# An antibody Fv against a c-type cytochrome

The starting design is an antibody Fv modelled against a largely helical face of a c-type cytochrome from Campylobacterota.

Target: MVLAQSSFITQMEYSSLLYKNPRGIGCNKCHGDKGEGKLIAKYKETKKVKDGEKYIVIKLKKELRAPAIDKLSYAEFYKALNTNIQGMPKYYLTEKEIKALFFYLQQINMEK

Starting design: VH: EVQLQQSGAELVKPGASVKLSCTASGFTITDKEMHWVKQRPEQGLEWIGRIYLKYGEIKYDPKFQGKATITADTSSNSAYLQLSSLTSEDTAVYYCSRADKYGALDYWGQGTLVTVSA VL: DIQMTQSPSSLSASLGGKVTITCKASQDLFNFLAWYQHKPGKGPRLLIHYAKLLAPGIPSRFSGSGSGRDYSFSISNLEPEDIATYYCLQADDYYTFGGGTKLEIK

In silico complex, binder last:
């Protein structure tokens, strides 16, 4: 019951906690602490290709990147969270929670 | 440079319909919400509705349901406002505008005067 | 659906002075509130968006504050060019303008 006394936390504190735990994997784990996007994973994919009468094994370098979300409009942000996007978890967030997440991204990126 | 160029003034008779245009330059209208706003003489601003082509969304203030029809055309990069069954209450300046990141109307057309007169 | 009450409907102030205009919403706007300046013969000019943020190119003598249902807009160091009508706009799904505030400078 960490947030049982919401009257004692600011909107920014609430929004920050929600960004890190939106009842699922935190937005920051893929999109970065400020929504800047980041490299999630590097991996190698193995393929067999034919070379004469034999197959050879080659390794291809692959990257998985999450896009920046700090410049999205609210309309884009809302739609992204309410549509199925390949590689992104589906969250079941209220409109108020989506507005809180958007607020966090505006505040954390305007400080400078 | 972002600009919204609206069609010229209209003088129309009661009971007729009129279609106003708003042509965007400096951005693609599919990427932004396009809004329409009404101002009668000596009155305040009234929101009519919006279209957001990217998501197939059209919304109207309930007061304009049945009066206003908002459409858009990507090939001409233009939004349109059609007003039907015109009365003297429809005499006004009509503005088109686009929404910014926060939903605020950041760029506005010059306005189109519609005069409904017998 | 959302009702906006803008106060006052008109006001008069001296050059170099400060004025404050308020808007009260019938429900929480989550900072989706903007302020506009409107002069006859011109389209409205966005001054403040997201309740508190200056629009590009707007001088810092314009400011916005508030949260929830209660929002305020202020102009400091009043100049002759500030003679205009000012509107708040709630920009959450269905849009609603406030009734406007006509500013005169003596």
């Amino acid at each position: 019951m960490v947030l049982a006394q919401s009257s004692f936390i600011t909107q920014m504190e609430y929004s920050s906690l929600l960004y890190k735990n939106p009842r699922g994997i935190g937005c920051n784990k893929c999109h970065g602490d400020k929504g800047e996007g980041k490299l999630i994973a590097k991996y190698k994919e193995t393929k067999k290709v034919k070379d004469g009468e034999k197959y050879i094994v080659i390794k291809l370098k692959k990257e998985l990147r999450a896009p920046a979300i700090d410049k999205l409009s609210y309309a884009e942000f809302y739609k992204a969270l309410n549509t199925n996007i390949q590689g992104m978890p589906k969250y079941y967030l209220t409109e108020k929670e989506i507005k809180a997440l958007f607020f966090y991204l505006q505040q954390i990126n305007m400080e400078k | 440079e972002v600009q919204l160029q609206q069609s010229g003034a209209e003088l129309v008779k009661p009971g007729a319909s009129v279609k106003l245009s708003c042509t965007a330059s400096g951005f693609t209208i599919t990427d932004k919400e396009m809004h329409w706003v009404k101002q009668r003489p000596e009155q305040g601003l009234e929101w009519i509705g919006r279209i957001y082509l990217k998501y197939g969304e059209i919304k109207y203030d309930p007061k304009f349901q049945g009066k206003a029809t908002i459409t858009a055309d990507t090939s001409s990069n233009s939004a349109y406002l059609q007003l039907s069954s015109l009365t003297s209450e429809d005499t006004a300046v009509y503005y088109c505008s686009r929404a910014d990141k926060y939903g605020a109307l950041d760029y506005w057309g010059q306005g189109t005067l519609v005069t409904v007169s017998a | 659906d959302i009702q906006m009450t803008q106060s006052p409907s008109s006001l008069s102030a001296s050059l170099g002075g400060k004025v404050t205009i308020t808007c009260k919403a019938s429900q929480d706007l989550f900072n989706f509130l903007a302020w506009y300046q409107h002069k006859p013969g011109k389209g409205p000019r966005l001054l403040i968006h997201y309740a508190k943020l200056l629009a590009p190119g707007i001088p810092s003598r314009f400011s916005g504050s508030g949260s929830g249902r209660d929002y305020s807009f202020s102009i400091s160091n009043l100049e002759p060019e500030d003679i205009a009508t000012y509107y708040c706009l709630q920009a959450d799904d269905y849009y609603t303008f406030g009734g406007g505030t006509k500013l005169e400078i003596k």

Numbering is sequential along each chain. CDR-H3 sits centrally, with heavy K101 reaching along the target's D70–S73 loop. CDR-H2 meets target A75, E76 and K79, while the light chain covers the helix running from E95 to M110. All structures and effects described here come from computer prediction, and none has been measured.

## The light chain on the long helix

The first mutant combines E to D at heavy position 33, N to M at light position 31 and Y to K at light position 50. Heavy E33 and light N31 only graze the target, whereas light Y50 rests on target F102, F103 and Q106. Per the model, these substitutions probably lower affinity sharply. No reliable pose emerges; putting a charge against two phenylalanines is one plausible cause.

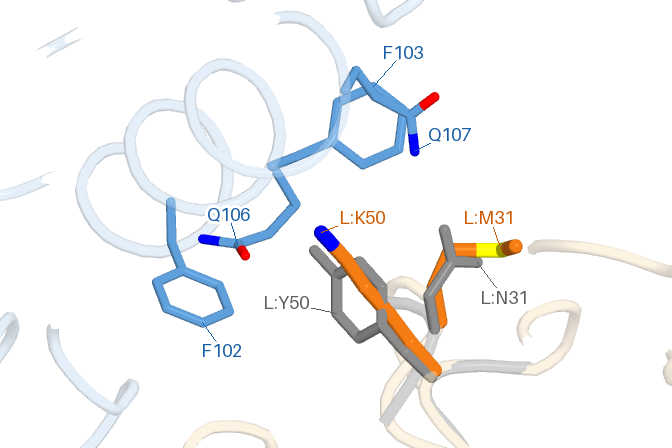
Light Y50K and N31M, laid onto the earlier pose near target F102, F103 and Q106, with old side chains gray, new ones orange and target residues blue. Throughout, dashed lines are the polar contacts of just the one model drawn; the text follows the consensus of the predictions, so the two can differ.

Next comes Y to F at light position 50 alone, removing the hydroxyl from that same ring. Following this substitution, the complex is predicted to be more stable, and the mutant becomes the current lead. The ring keeps its partners and light F30 gains target Q11, Y14 and A100, although heavy K101 loses its hydrogen bond to D70. A slight reseating of the light chain may explain the gain.

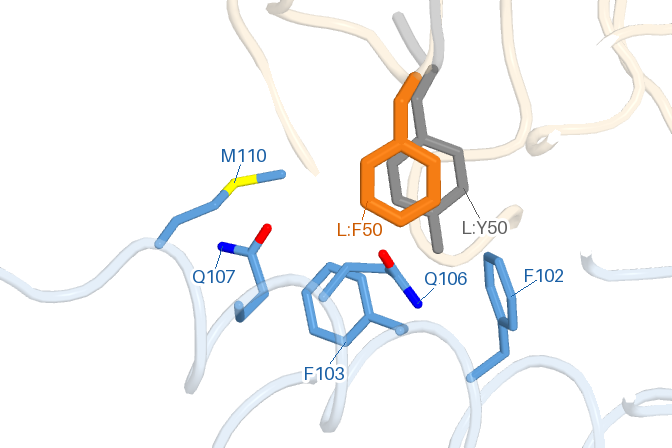
Light Y50F beside target F102, F103 and Q106.

Another mutant makes Y to H at heavy position 55, E to W at heavy position 57 and F to M at light position 50. Both heavy residues touch target K79, E57 through a salt bridge, while light F50 covers F102, F103 and Q106. This mutant shows reduced predicted binding. Heavy W57 spreads over target A75, Y78 and K79, but the bridge is gone and light M50 finds no lasting contact. Either loss could matter.

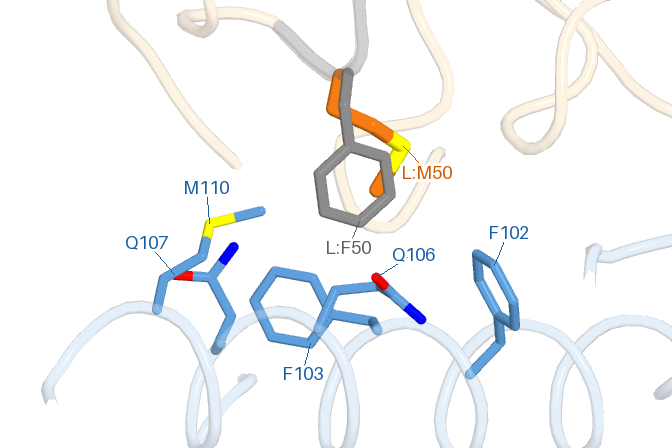
Light F50M near target F102, F103 and Q106.

## CDR-H3 and its light-chain neighbours

G to N at heavy position 103 adds a side chain where glycine makes no consistent contact. Judged against the current lead, it confers essentially no change in predicted binding and is not kept. The asparagine lies against target Y74, apparently adding little.

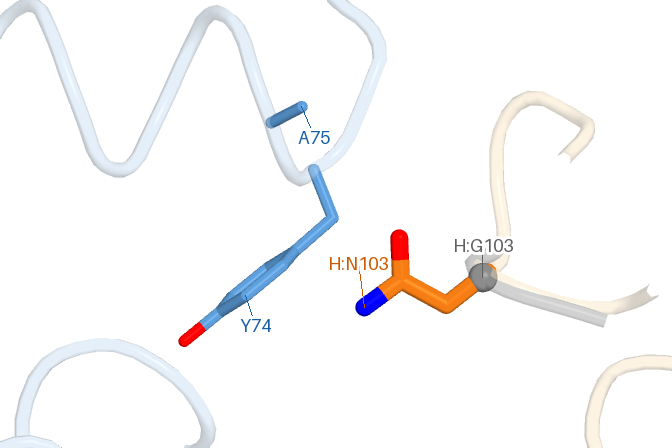
Heavy G103N beside target Y74 and A75.

F to W at light position 32 enlarges a ring nestled among target Y74, K99 and F102. All told, this mutant is expected to bind much more weakly. The model cannot place it with confidence, suggesting that the site lacks room for an indole.

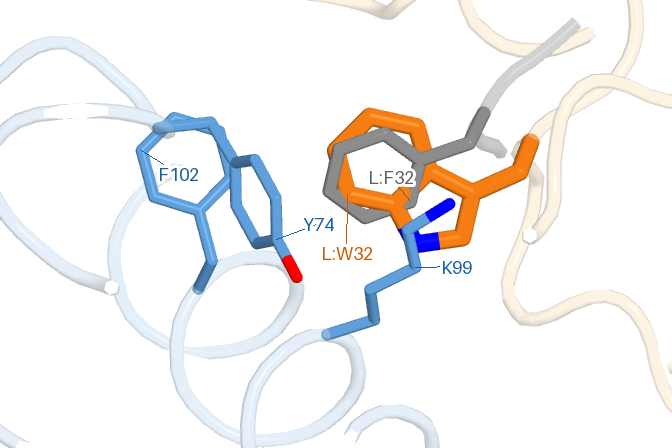
Light F32W with target Y74, K99 and F102.

K to N at heavy position 101 comes with F to Y at light position 50 and L to K at light position 53. Heavy K101 hydrogen-bonds to target Q106 and the Y74 backbone, light F50 sits on the phenylalanine pair, and light L53 touches M110. The model suggests a steep drop in affinity and gives no dependable pose. Asparagine may lack the lysine's reach, and a charge may suit M110 poorly, but the effects cannot be separated.

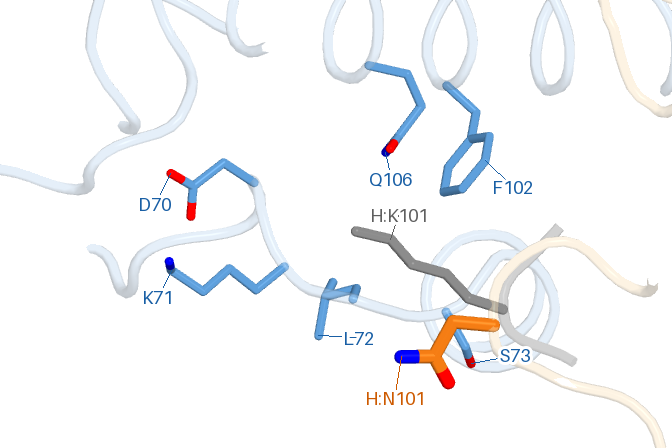
Heavy K101N near the target's D70–S73 loop, F102 and Q106.

The next mutant joins G to N at heavy position 103, F to Y at light position 50 and D to S at light position 93. The glycine has no regular partner, and light F50 covers target F102, F103 and Q106. Light D93 hydrogen-bonds to target E95 through backbone, bringing two negative charges close. With these substitutions the modelled complex is more stable, and all three enter the current lead.

Light Y50 holds the same partners, heavy N103 brushes Y74 and A75, and light S93 makes no persistent contact. Heavy K101 regains target D70, while light F30 gives up Q11, Y14 and A100. Relief of charge repulsion is an attractive explanation, though the serine is not tested alone.

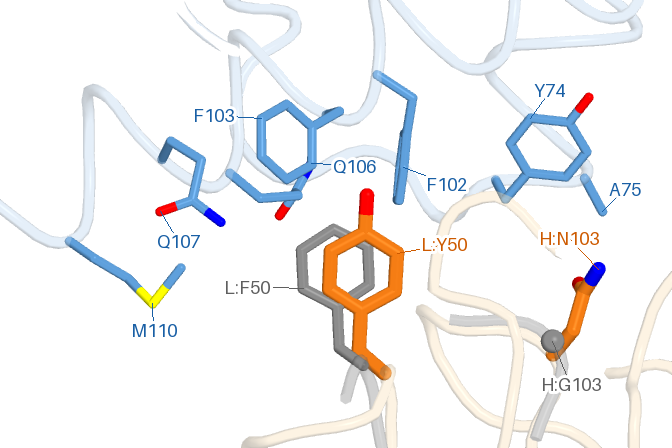
Light F50Y and heavy G103N with target Y74, A75, F102, F103 and Q106.

## CDR-L1 and the charged rim

Y to I at heavy position 55 accompanies F to Y at light positions 30 and 32. Heavy Y55 touches target K79, light F30 lies along K96 and K99, and light F32 meets Y74, K99 and F102. Predicted binding is greatly reduced. The pose moves, both new tyrosines lose K99, and the heavy E57 bridge to K79 breaks. The added hydroxyls may be hard to accommodate.

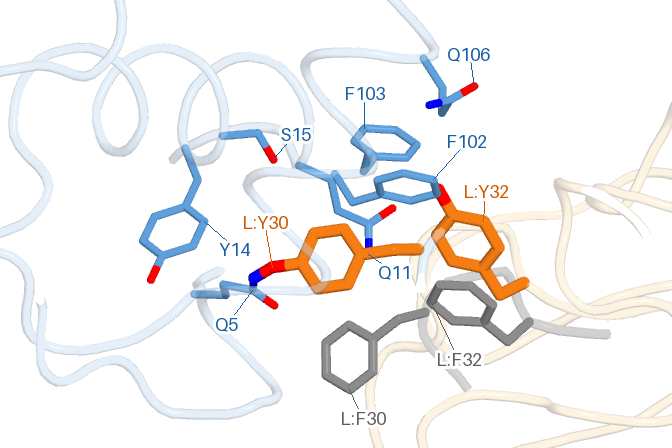
Light F30Y and F32Y with target Q11, Y14, F102 and F103.

A light-chain mutant carries F to L at position 30, N to L at position 31 and L to V at position 53. The original residues lie on target K96 and K99, skim F103, and touch M110, respectively. Relative to the current lead, the set confers diminished predicted binding. Light L31 now presses on F103, but light Y50 loses it and V53 hardly reaches M110. Smaller side chains at 30 and 53 may cover the surface less well.

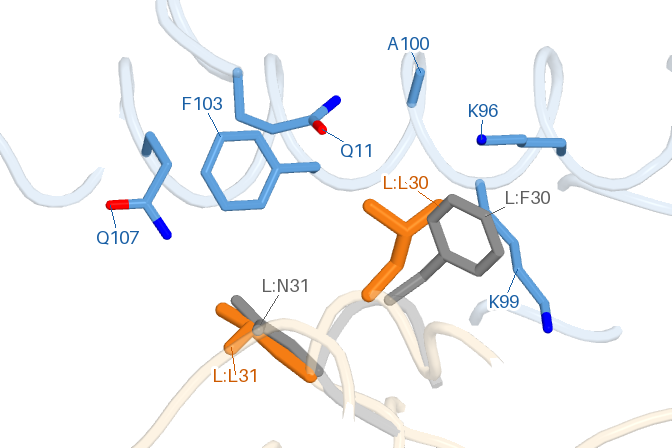
Light F30L and N31L with target Q11, K96, K99 and F103.

K to E at heavy position 54 reverses a charge that pairs with target E76. Overall, the mutant is predicted to bind more weakly. The glutamate pairs with target K79 instead, the pose shifts, and heavy K101 lets go of D70, K71 and L72. The replacement salt bridge seems to come at the expense of the central contacts.

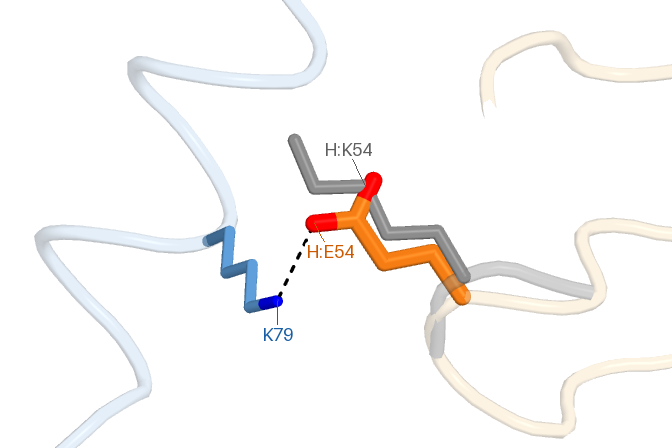
Heavy K54E near target K79, with the old binder laid onto the new pose.

Y to F at heavy position 55 is tried with N to D at heavy position 103 and N to H at light position 31. The tyrosine leans on target K79, and the asparagines lightly touch Y74 and A75, and F103, respectively. According to the model, affinity probably falls. All three replacements sit against the target, so the contacts offer no clear explanation.

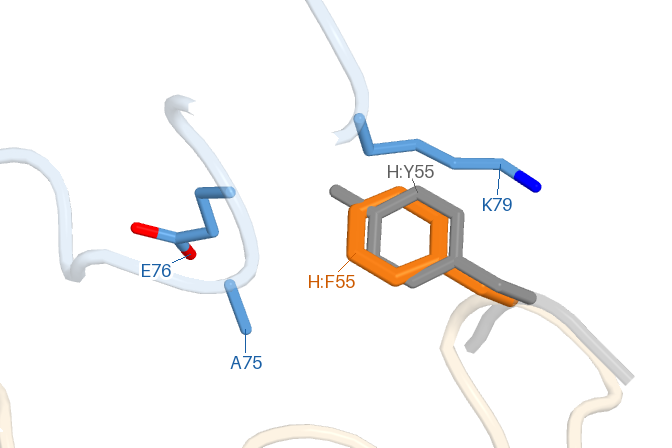
Heavy Y55F beside target A75, E76 and K79.

N to D at heavy position 103, at the edge of target Y74 and A75, recurs with Y to F at heavy position 102 and F to Y at light position 30. Those rings rest on target F102 and Q106, and on K96 and K99, respectively. The resulting complex is computed to be far less stable. The partners are unchanged, leaving the size of the loss unexplained.

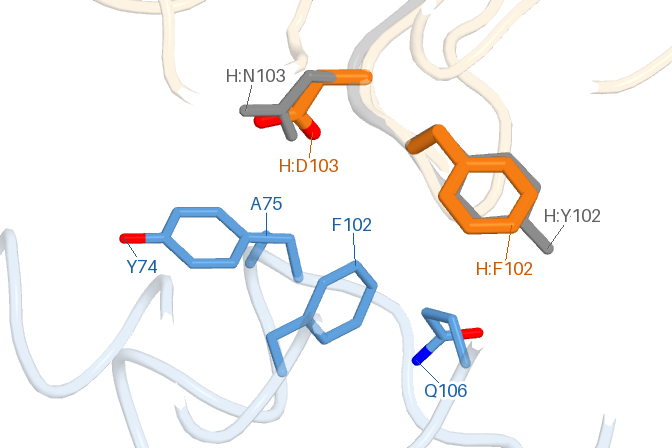
Heavy Y102F and N103D with target Y74, A75, F102 and Q106.

D to L at light position 92 removes an acid that lies near target E95 and forms a salt bridge with K99. This mutant shows much poorer predicted binding. Leucine still touches K99, but the pose changes and the bridges from heavy K54 and E57 disappear, while heavy R50 and K59 pair with E95. The aspartate probably helps orient the whole Fv, despite its like-charged neighbour.

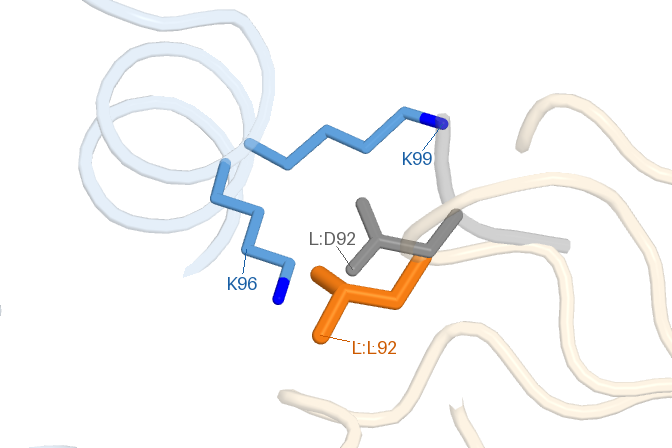
Light D92L near target K96 and K99, with the old binder laid onto the new pose.

## Around target Y74 and K79

A heavy-chain mutant makes Y to Q at position 55, Y to I at position 102 and N to Y at position 103. The tyrosines cover target K79, and F102 and Q106, while the asparagine grazes Y74 and A75. Against the current lead, the combination confers greatly diminished predicted binding. No credible pose results, perhaps because two contacting rings vanish while a bulky one crowds Y74.

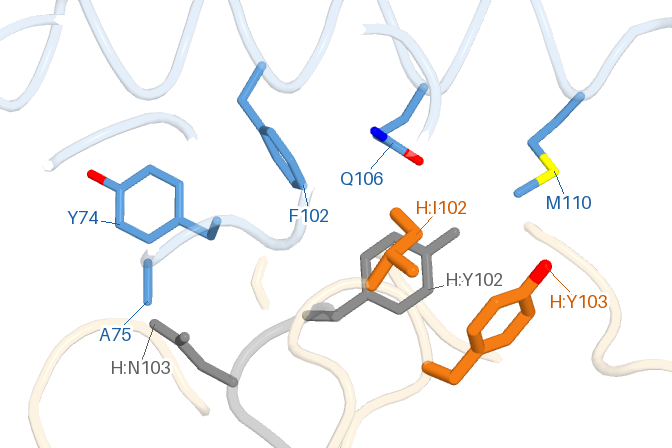
Heavy Y102I and N103Y near target Y74, A75, F102 and Q106.

K to G at heavy position 59 is combined with F to L at light position 32 and K to T at light position 52. Neither lysine holds a target contact, while light F32 touches Y74, K99 and F102. Taken together, the mutant is expected to bind more strongly, and it becomes the current lead.

Light L32 keeps Y74 and K99 but releases F102, and the glycine and threonine remain out of contact. Light D28 gains a backbone hydrogen bond to target K99, and light F30 reaches Q11. The smaller leucine may let CDR-L1 settle closer, though removing two positive charges could also help on this lysine-rich target.

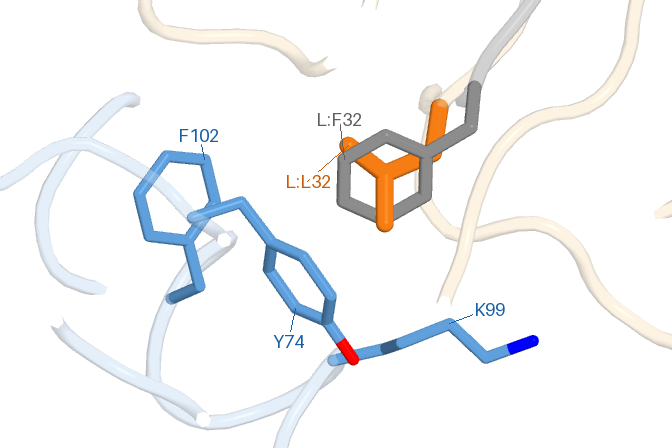
Light F32L with target Y74, K99 and F102.

K to Y at heavy position 54 and Y to N at heavy position 55 come with L to W at light position 32. Heavy K54 pairs with target E76, heavy Y55 touches E76 and K79, and light L32 meets Y74 and K99. Per the model, affinity probably drops heavily. The pose is uncertain, as with the earlier tryptophan at light 32, and the lost salt bridge may compound any crowding.

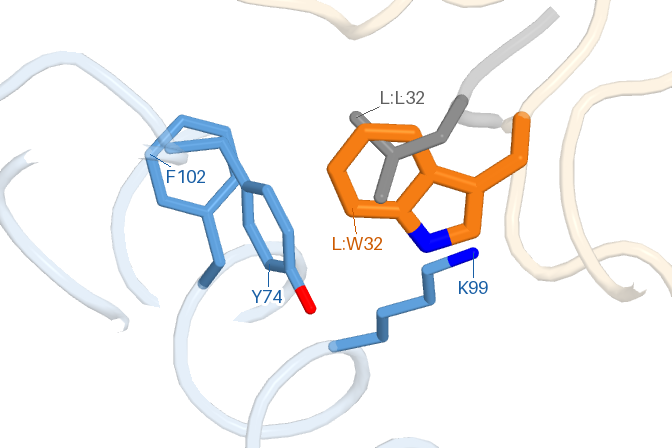
Light L32W with target Y74, K99 and F102.

E to D at heavy position 57 shortens an acid that both lies against target K79 and pairs with its charge. Following this substitution, the modelled complex is about equally stable, and glutamate stays. Aspartate loses the packing but keeps the salt bridge, suggesting that charge matters more than length here.

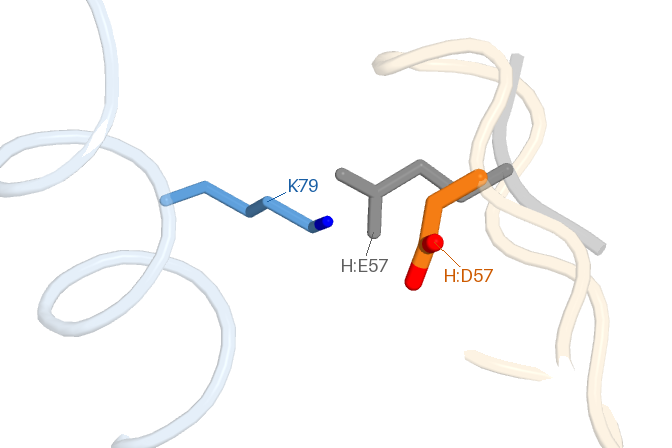
Heavy E57D beside target K79.

D to F at heavy position 31 joins N to G at heavy position 103 and F to Y at light position 30. Heavy D31 has no steady partner, heavy N103 rests on target Y74, and light F30 spans Q11, Y14, K96, K99, A100 and F103. The mutant shows weaker predicted binding. Neither new heavy residue holds a contact, light Y30 loses Y14, and the heavy K54 bridge and light D28 hydrogen bond are lost. The hydroxyl may unsettle CDR-L1, but it is never tested alone.

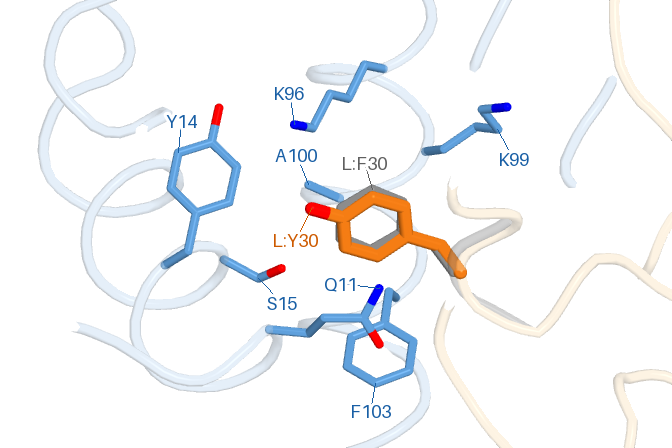
Light F30Y with target Q11, Y14, K96, K99, A100 and F103.

## What the target wants

The best design carries heavy K59G and G103N with light F32L, K52T and D93S, and light position 50 is back to tyrosine. It has a confidently modelled interface and is predicted to bind far better than the start.

Final design: VH: EVQLQQSGAELVKPGASVKLSCTASGFTITDKEMHWVKQRPEQGLEWIGRIYLKYGEIGYDPKFQGKATITADTSSNSAYLQLSSLTSEDTAVYYCSRADKYNALDYWGQGTLVTVSA VL: DIQMTQSPSSLSASLGGKVTITCKASQDLFNLLAWYQHKPGKGPRLLIHYATLLAPGIPSRFSGSGSGRDYSFSISNLEPEDIATYYCLQADSYYTFGGGTKLEIK

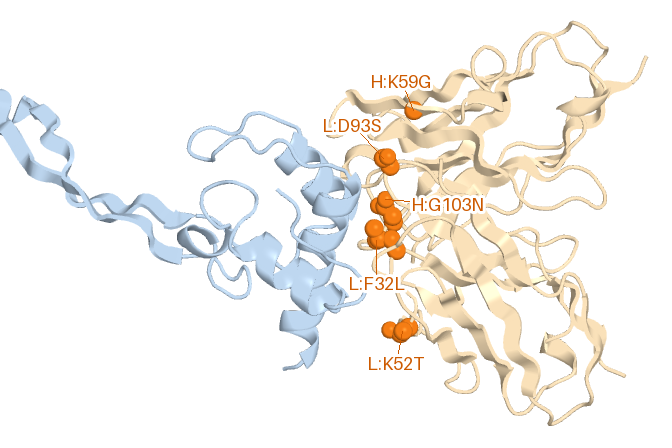
The whole final complex, with the target pale blue, the binder pale orange and side chains that differ from the start as orange spheres.

The predictions favor hydrophobic cover on the target's long helix: phenylalanine or tyrosine at light 50 over F102 and Q106, leucine at light 53 on M110, and phenylalanine at light 30 against K96, K99 and F103. Light 32 appears to need a modest nonpolar side chain between target Y74 and K99. The best design also retains heavy K101 along the D70–S73 loop and tyrosines at heavy 55 and 102, though these are only varied in combination.

Around that core, the predictions favor matched charges: lysine at heavy 54 for target E76, an acid at heavy 57 for K79, and aspartate at light 92 for K99. A neutral residue at light 93 may suit nearby E95.

They argue most clearly against tryptophan at light 32, reversing the charge at heavy 54 and trading the acid at light 92 for leucine. With less certainty, they also disfavor tyrosine at light 30 or 32, aspartate at heavy 103 and a non-aromatic residue at light 50.